# Substitutions in an antibody Fv against a PRD domain-containing protein

A binder at this site on a PRD domain-containing protein has to cover exposed hydrocarbon while accommodating the glutamates and polar amides around it. Burying the hydrocarbon is generally favorable, but a polar group stripped of water needs a new partner. The structures and binding effects described here, however plausible, are predicted rather than measured.

Target sequence: MELAMEAQEIIRQSAEPEKLQSIIKQTSARLAEAQIEPTELQWTILINHLNEMLNRSREGTTLAGVDRTLFTELTPETLKIAEETTEAIGQLSEDEWYVLAVHFEVAKQNN

Starting Fv: VH: QITLKESGPTLVKPTQTLTLTCTFSGFSSSTGILIVSWIRQPPGKALEWLALILRSGSTYNNPSLKSRLTVTKDTSKNQVVLTMTNMDPVDTATYYCARLQGDPSGEYWGQGTLVTVSS VL: DIQMTQSPSSLSTSVGDRVTITCRASQGIFLLLAWYQQKPGKAPKLLIYEASRLASGVASRFSGSGSGTDFTFTISSLQPEDVATYFCQQFNLDVLTFGQGTKLEIK

This is the structural model for those sequences.
């Protein structure tokens, strides 16, 4: 899918633009294999989130206020993609899986 | 420092087309996603999301109003324009433009403009 | 269409009381819910996002909870300046709907 100019600007302004592009490509491939197709707007929001994950990994910080018990409605499929994406970024807590998987679940509902 | 301001007519007759302009400033490439939404609120009633527009010019409209709404932008003037056709007295509301993102980068609202639709 | 139903539609209570407002989504929205405060003649102000996270600069007496379809907004100890209308809003990452609002008044 062609990325919106806002998403392209997020990539250009990233502290790690090459790593962000690599993570986007990997995530896109995993989503396509699962037949999950984010809209242009959903991709823009997701790319911003992936860039913030890279920032947290680099800075050694964690998400605040995550209550994993609120995420019981996520499917194993989207959690697995989120786990794999989070591990590809590296040095992030498991809380990241749950927050990221919501992005994928919302995109899964597009059909 | 980030500001949005609505401008346009305050009185419109039934069947006429409403055109509202949102003028924004203080945004930069480092302020995150630039998404501009239009929202309205009839007096004493709930807020209703109308549409949004991305920096790219792509738009997403509320399905219940989709055929009546057009949102465009003029980047040279830092403006987003809402056009709403076939106005009716039930469309009387305060119209807001806002930057709504759903993440911690903050949300910004214009002050709103009341548009009255009456004969 | 996702519809948001708030309860109650109005509430009158005393300074210092605990206030609870609920919001129900017509289908699951995960934790993608925000709470807004709106005073007469003013634009809405974001208080809570992602169901439970406090927006910057918002007093700690405000809180939110819930996920899926049922959400709760709480003011732990009502202050005079909290007189306003409160709205929930679902944010399904590209589609927005608002609850009908709850008017909060002081007895």

Numbering runs sequentially along each chain, not by an antibody scheme, and binder residues are marked VH or VL. At the start, VH lies against target M5, E6, L41, T44, I45 and N48, while VL covers the target loop around F71 and the helix around V102 and V106. Each mutant is made from, and compared with, the baseline, meaning the best design so far.

## VH I33R and VH R55K

What happens when arginine replaces a CDR-H1 isoleucine and lysine replaces a CDR-H2 arginine? The pair is predicted to weaken binding. In the baseline, VH I33 rests against target E6, T44, I45 and N48, and VH R55 forms a salt bridge with target E6. The mutant cannot be placed reliably, and either substitution could be responsible.

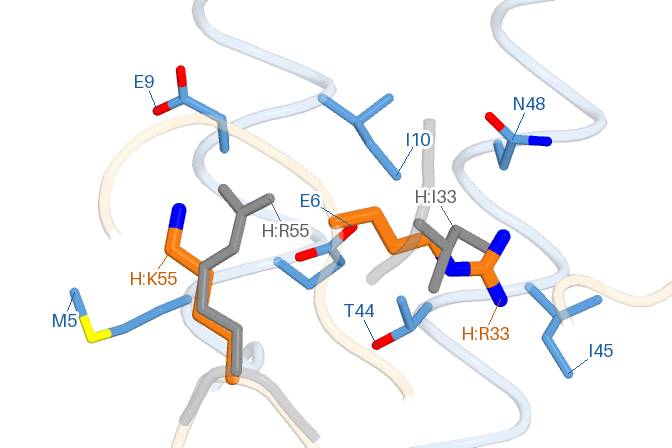
VH I33R and VH R55K are overlaid on the baseline pose near target E6, T44, I45 and N48, with old side chains gray, new ones orange and target residues blue. These views use one predicted model apiece and draw its polar contacts as dashes; some don't hold up in repeat predictions, and the text doesn't count them.

## VL F91L

How does leucine compare with phenylalanine at this CDR-L3 position? It ranks worse. VL F91 only grazes target I45, and the mutant's binding mode is uncertain, so the contacts do not explain the loss.

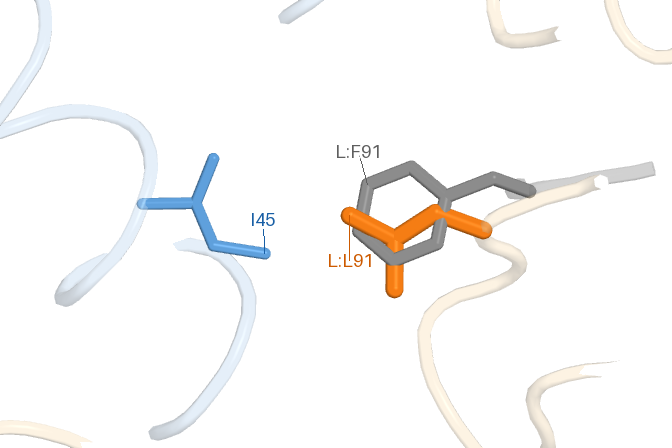
VL F91L is shown beside target I45.

## VH S58R and VL L31W

What do larger side chains in CDR-H2 and CDR-L1 do? Predicted affinity decreases. VH S58 just reaches target E40, while VL L31 nestles against target F71 and V102. Arginine might pair with the glutamate, but no dependable pose emerges, and either new side chain could crowd the interface.

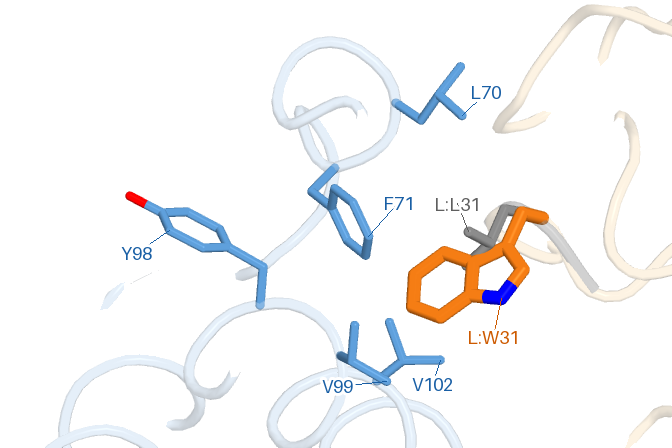
VL L31W appears with target L70, F71, Y98, V99 and V102.

## VH L54Y

How does a tyrosine in CDR-H2 fare? This mutant is predicted to bind worse. VH L54 meets target L41 in a leucine-to-leucine contact. The tyrosine's placement is unresolved, though its long, rigid ring may fit that spot poorly.

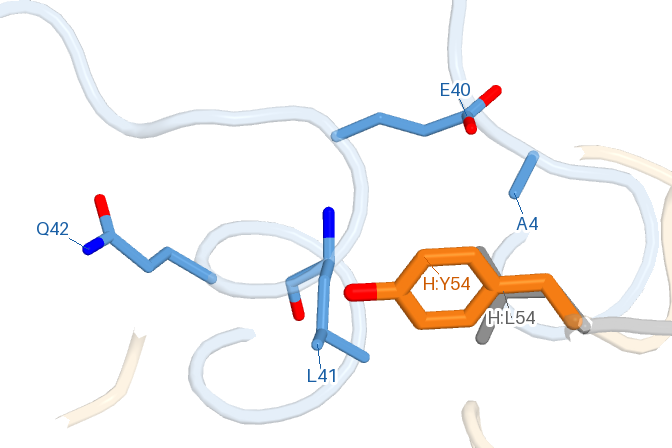
VH L54Y is superimposed on the baseline pose near target E40, L41 and Q42.

## VH S29T and VL L32M

What follows from two conservative substitutions, in CDR-H1 and CDR-L1? Together they are expected to reduce affinity. VH S29 skims target E9 and Q13, and VL L32 lies on target V102. Flexible methionine might cover the valine less snugly, but neither substitution is tested alone and the new contacts are uncertain.

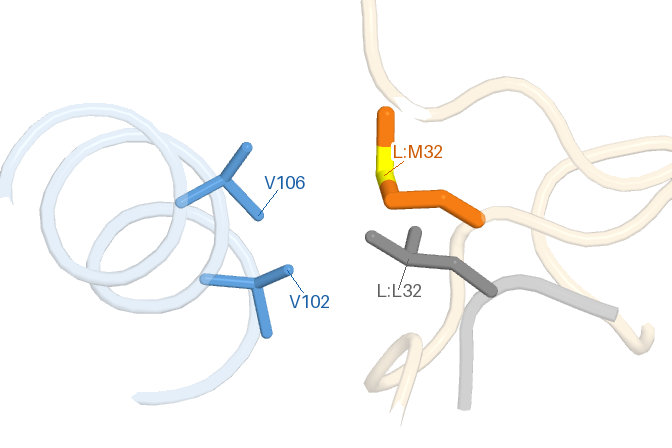
VL L32M is drawn with target V102 and V106.

## VH I33N

What if the CDR-H1 isoleucine becomes an amide of similar size? Predicted affinity falls. Isoleucine offers hydrocarbon to target T44 and I45, beside E6 and N48. The mutant has no convincing pose, perhaps because asparagine costs more to remove from water.

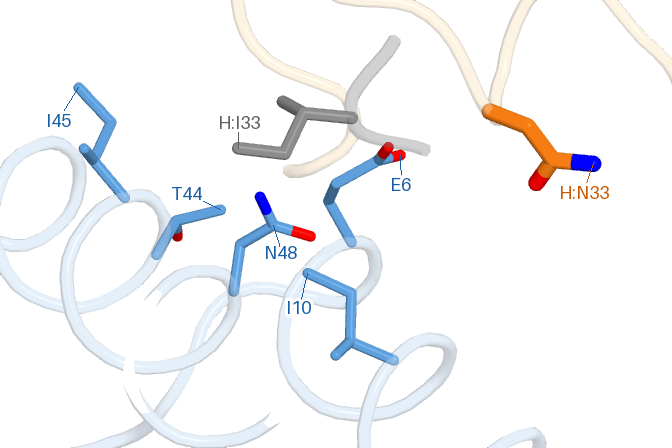
VH I33N is laid over the baseline pose among target E6, I10, T44, I45 and N48.

## VH L34G and VL L31F

How do glycine in CDR-H1 and phenylalanine in CDR-L1 combine? The mutant ranks worse. The VH L34 backbone hydrogen-bonds to target E6, and VL L31 contacts target F71 and V102. Glycine could loosen its loop or the ring could misfit; with no trustworthy structure, both explanations stay open.

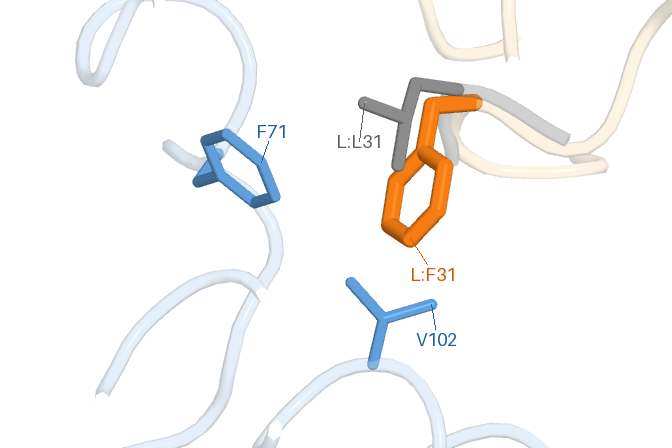
VL L31F is overlaid on the baseline pose beside target F71 and V102.

## VH I33H

What does histidine do in place of the CDR-H1 isoleucine? It is predicted to weaken binding. Packing against target E6, T44, I45 and N48 gives way to an ill-defined complex. Together with the asparagine and arginine mutants, this suggests a preference for aliphatic hydrocarbon here.

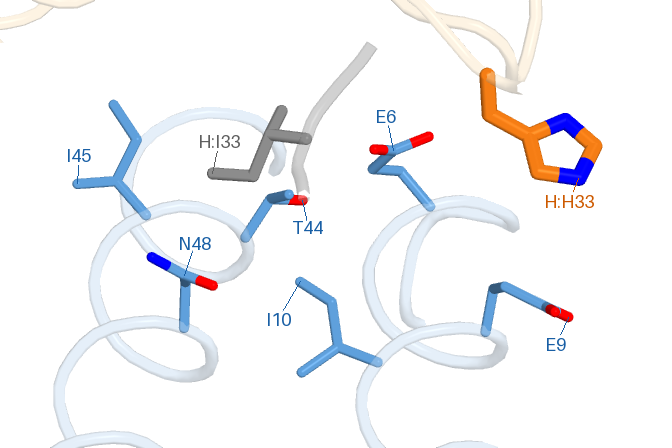
VH I33H is set onto the baseline pose near target E6, T44, I45 and N48.

## VL D94L

What comes of exchanging a CDR-L3 aspartate for leucine? The exchange is expected to reduce affinity. VL D94 only brushes target T39, L41 and Q42, and the leucine cannot be located with confidence. These faint contacts offer no clear explanation.

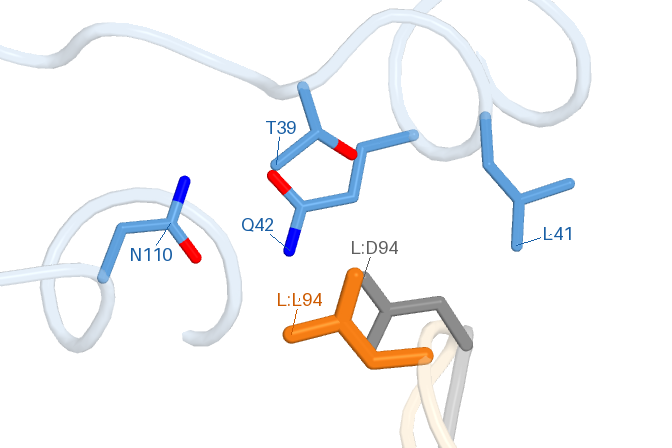
VL D94L is shown with target T39, L41, Q42 and N110.

## VL L93Y

What comes of exchanging a CDR-L3 leucine for tyrosine? Predicted affinity increases greatly, and this mutant becomes the baseline. VL L93 lies against target H103 and V106. Tyrosine keeps both contacts, reaches target I45 and hydrogen-bonds to target H103. A long ring with a polar tip plausibly suits this mixed surface.

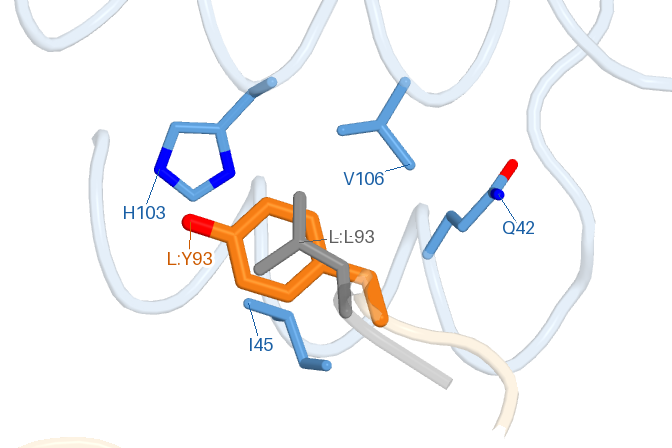
VL L93Y appears with target Q42, I45, H103 and V106.

## VH L54F

How does phenylalanine fare in CDR-H2? It ranks far worse than the new baseline, where VH L54 sits against target E40 and L41. The mutant's pose is unreliable. Since tyrosine also loses here, the ring's bulk or shape is a likelier problem than the hydroxyl.

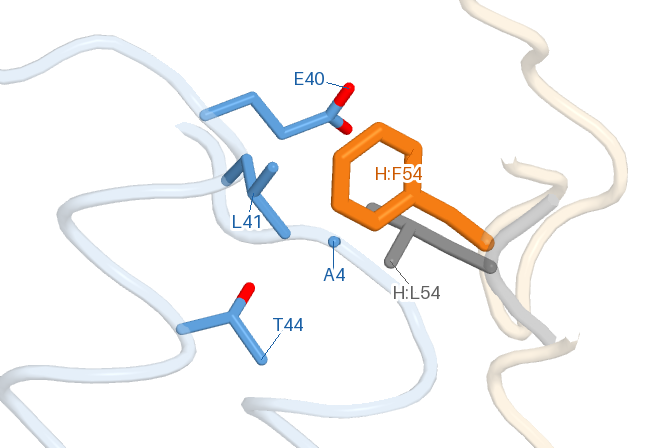
VH L54F is superimposed on the baseline pose near target A4, E40, L41 and T44.

## VH R55N and VH S58I

What happens when CDR-H2 takes an asparagine and an isoleucine? The mutant is predicted to bind much worse. In this baseline, VH R55 forms a salt bridge with target E9, and VH S58 hydrogen-bonds to target E40. The new arrangement is uncertain, but losing a charge and a hydroxyl could deprive both glutamates of partners.

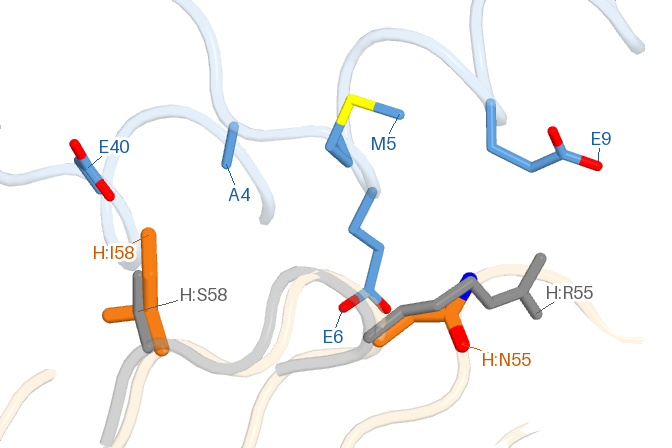
VH R55N and VH S58I are drawn with target E6, E9 and E40.

## VH I33Y and VL F30A

What if CDR-H1 gains a ring while CDR-L1 gives one up? Predicted affinity drops sharply. VH I33 contacts target I10, T44 and I45, while VL F30 spreads across target E73, V102, E105, V106 and Q109. Alanine is too small to cover that area, but the tyrosine could also be to blame, and the mutant has no clear pose.

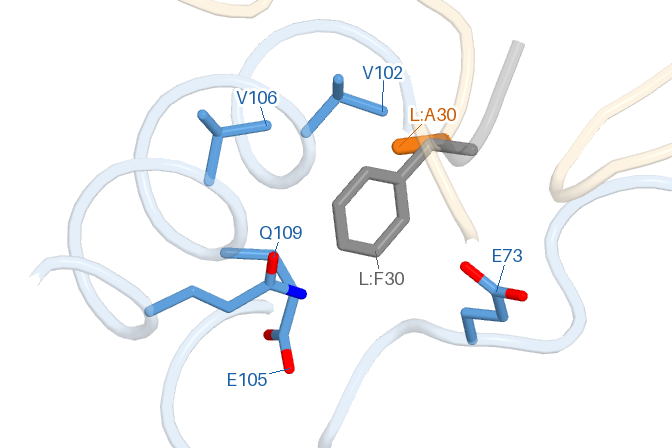
VL F30A is shown among target E73, V102, E105, V106 and Q109.

## VH L34V and VH Y60I

How do beta-branched residues in CDR-H1 and CDR-H2 perform? They are expected to reduce affinity greatly. VH L34 now scarcely meets target E6, whereas VH Y60 hydrogen-bonds to target E40 and leans on target L41. An isoleucine side chain cannot do both jobs, although the paired substitutions and unresolved complex leave the cause unsettled.

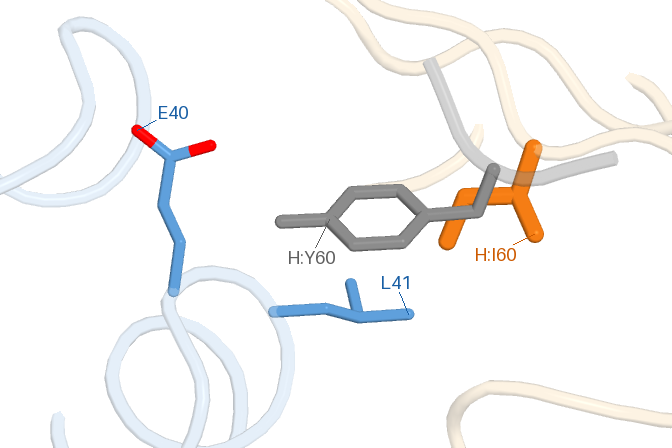
VH Y60I appears beside target E40 and L41.

## VH D103H

What does replacing a CDR-H3 aspartate with histidine do? The mutant ranks far worse. VH D103 makes only marginal contact with target N48, and no firm placement is found for the mutant. The contacts do not account for so large a change.

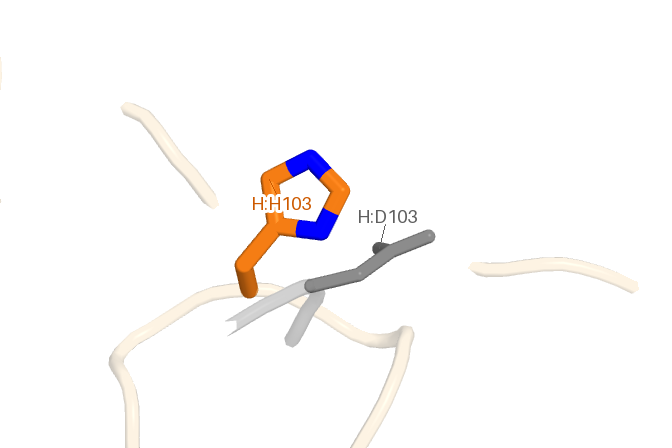
VH D103H is overlaid on the baseline pose, with no target residue close enough to draw.

## VL I29H

How does histidine compare with isoleucine in CDR-L1? It is predicted to weaken binding substantially. VL I29 has no persistent target contact, and the mutant's pose is uncertain. The effect may be indirect, with isoleucine supporting the loop that presents VL F30, VL L31 and VL L32.

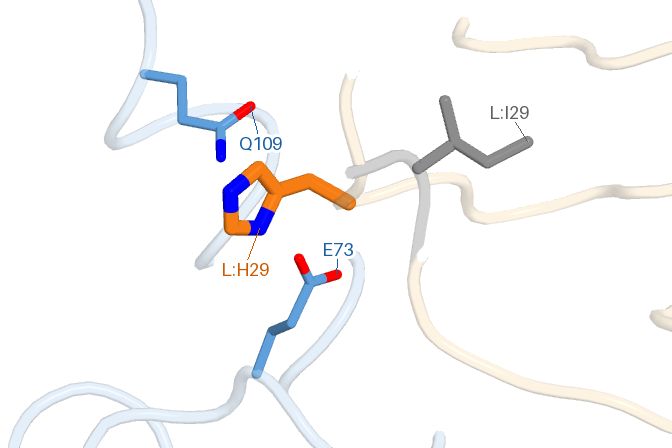
VL I29H is laid over the baseline pose near target E73 and Q109.

## VL F91V

What happens when the CDR-L3 phenylalanine becomes valine? Predicted affinity decreases steeply. VL F91 presses against target I45 in this baseline, but valine holds no steady contact, and VL Y93 also loses its packing against target H103. As leucine loses too, the large ring may both reach the target and brace the loop.

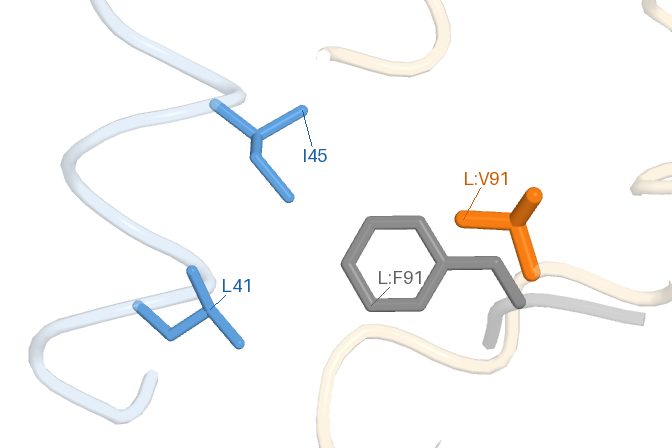
VL F91V is drawn with target L41 and I45.

## VL N92K and VL Y93N

What follows when adjacent CDR-L3 residues become lysine and asparagine? The pair is predicted to strengthen binding greatly, and both substitutions are kept. VL N92 only grazes target Q42 and V106, whereas VL K92 lies along target V106 and hydrogen-bonds to target Q109, a good match for lysine's hydrocarbon stem and amino tip.

VL N93 makes no lasting contact, giving up the tyrosine's interactions with target I45, H103 and V106. Elsewhere, VL D94 gains a hydrogen bond to target T39 and packing against target L41, while VH S56 leaves target M5. Tyrosine thus seems useful in one arrangement and dispensable in another, though neither substitution can be credited alone.

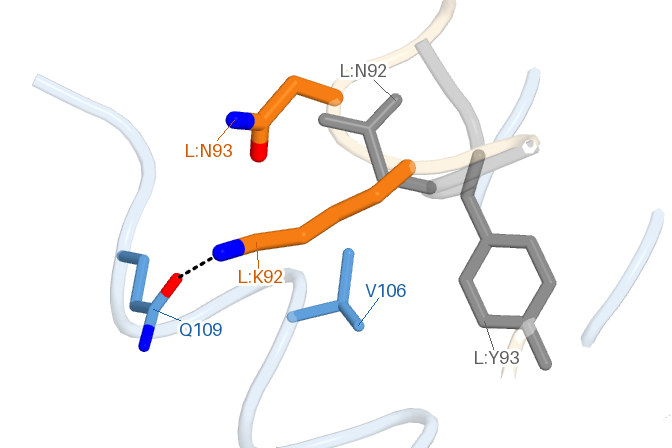
VL N92K and VL Y93N are shown near target V106 and Q109, with the previous binder laid onto the new pose.

## The resulting design

The best design overall carries VL N92K and VL L93N relative to the start. It ranks far better than the starting Fv, and its interface is predicted with confidence.

Final Fv: VH: QITLKESGPTLVKPTQTLTLTCTFSGFSSSTGILIVSWIRQPPGKALEWLALILRSGSTYNNPSLKSRLTVTKDTSKNQVVLTMTNMDPVDTATYYCARLQGDPSGEYWGQGTLVTVSS VL: DIQMTQSPSSLSTSVGDRVTITCRASQGIFLLLAWYQQKPGKAPKLLIYEASRLASGVASRFSGSGSGTDFTFTISSLQPEDVATYFCQQFKNDVLTFGQGTKLEIK

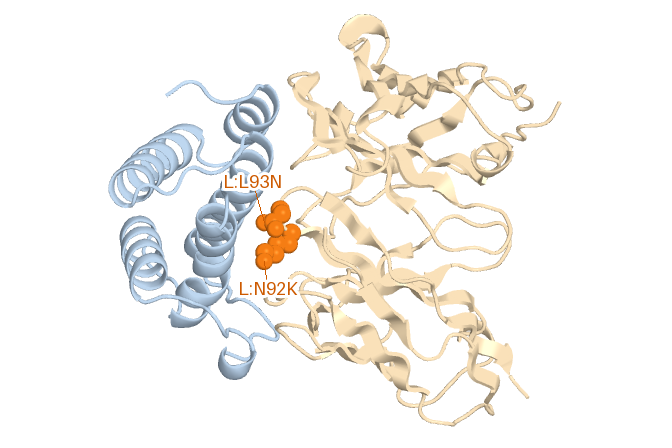
The whole final complex shows the target in pale blue, the binder in pale orange and the side chains that differ from the start as orange spheres.

## What this target wants from a binder

The predictions favor hydrophobic cover over two patches. On one, aliphatic VH I33 meets target I10 and T44, while VH I35, VH L52, VH L54 and VH Y60 surround target L41, and aromatic VL F91 spans target L41 and I45. On the other, the VL F30 ring, VL L31 and VL L32 gather around target V102.

Around these patches, the predictions favor hydrogen-bonding partners: VH S56 and VH S58 for target E40, VL D94 for target T39, VL K92 for target Q109, and framework VL S67 for the target L70 backbone. The backbones of VH L34 and VH R55 engage target E6. VL position 93 does better with tyrosine than leucine, yet needs no direct contact when asparagine there accompanies VL K92.

The predictions disfavor polar replacements for VH I33, aromatic rings in place of VH L54, smaller aliphatic residues in place of VL F91, and leucine in place of VL D94. They also disfavor histidine at VL I29 or VH D103, so a residue with little target contact is not necessarily free to change.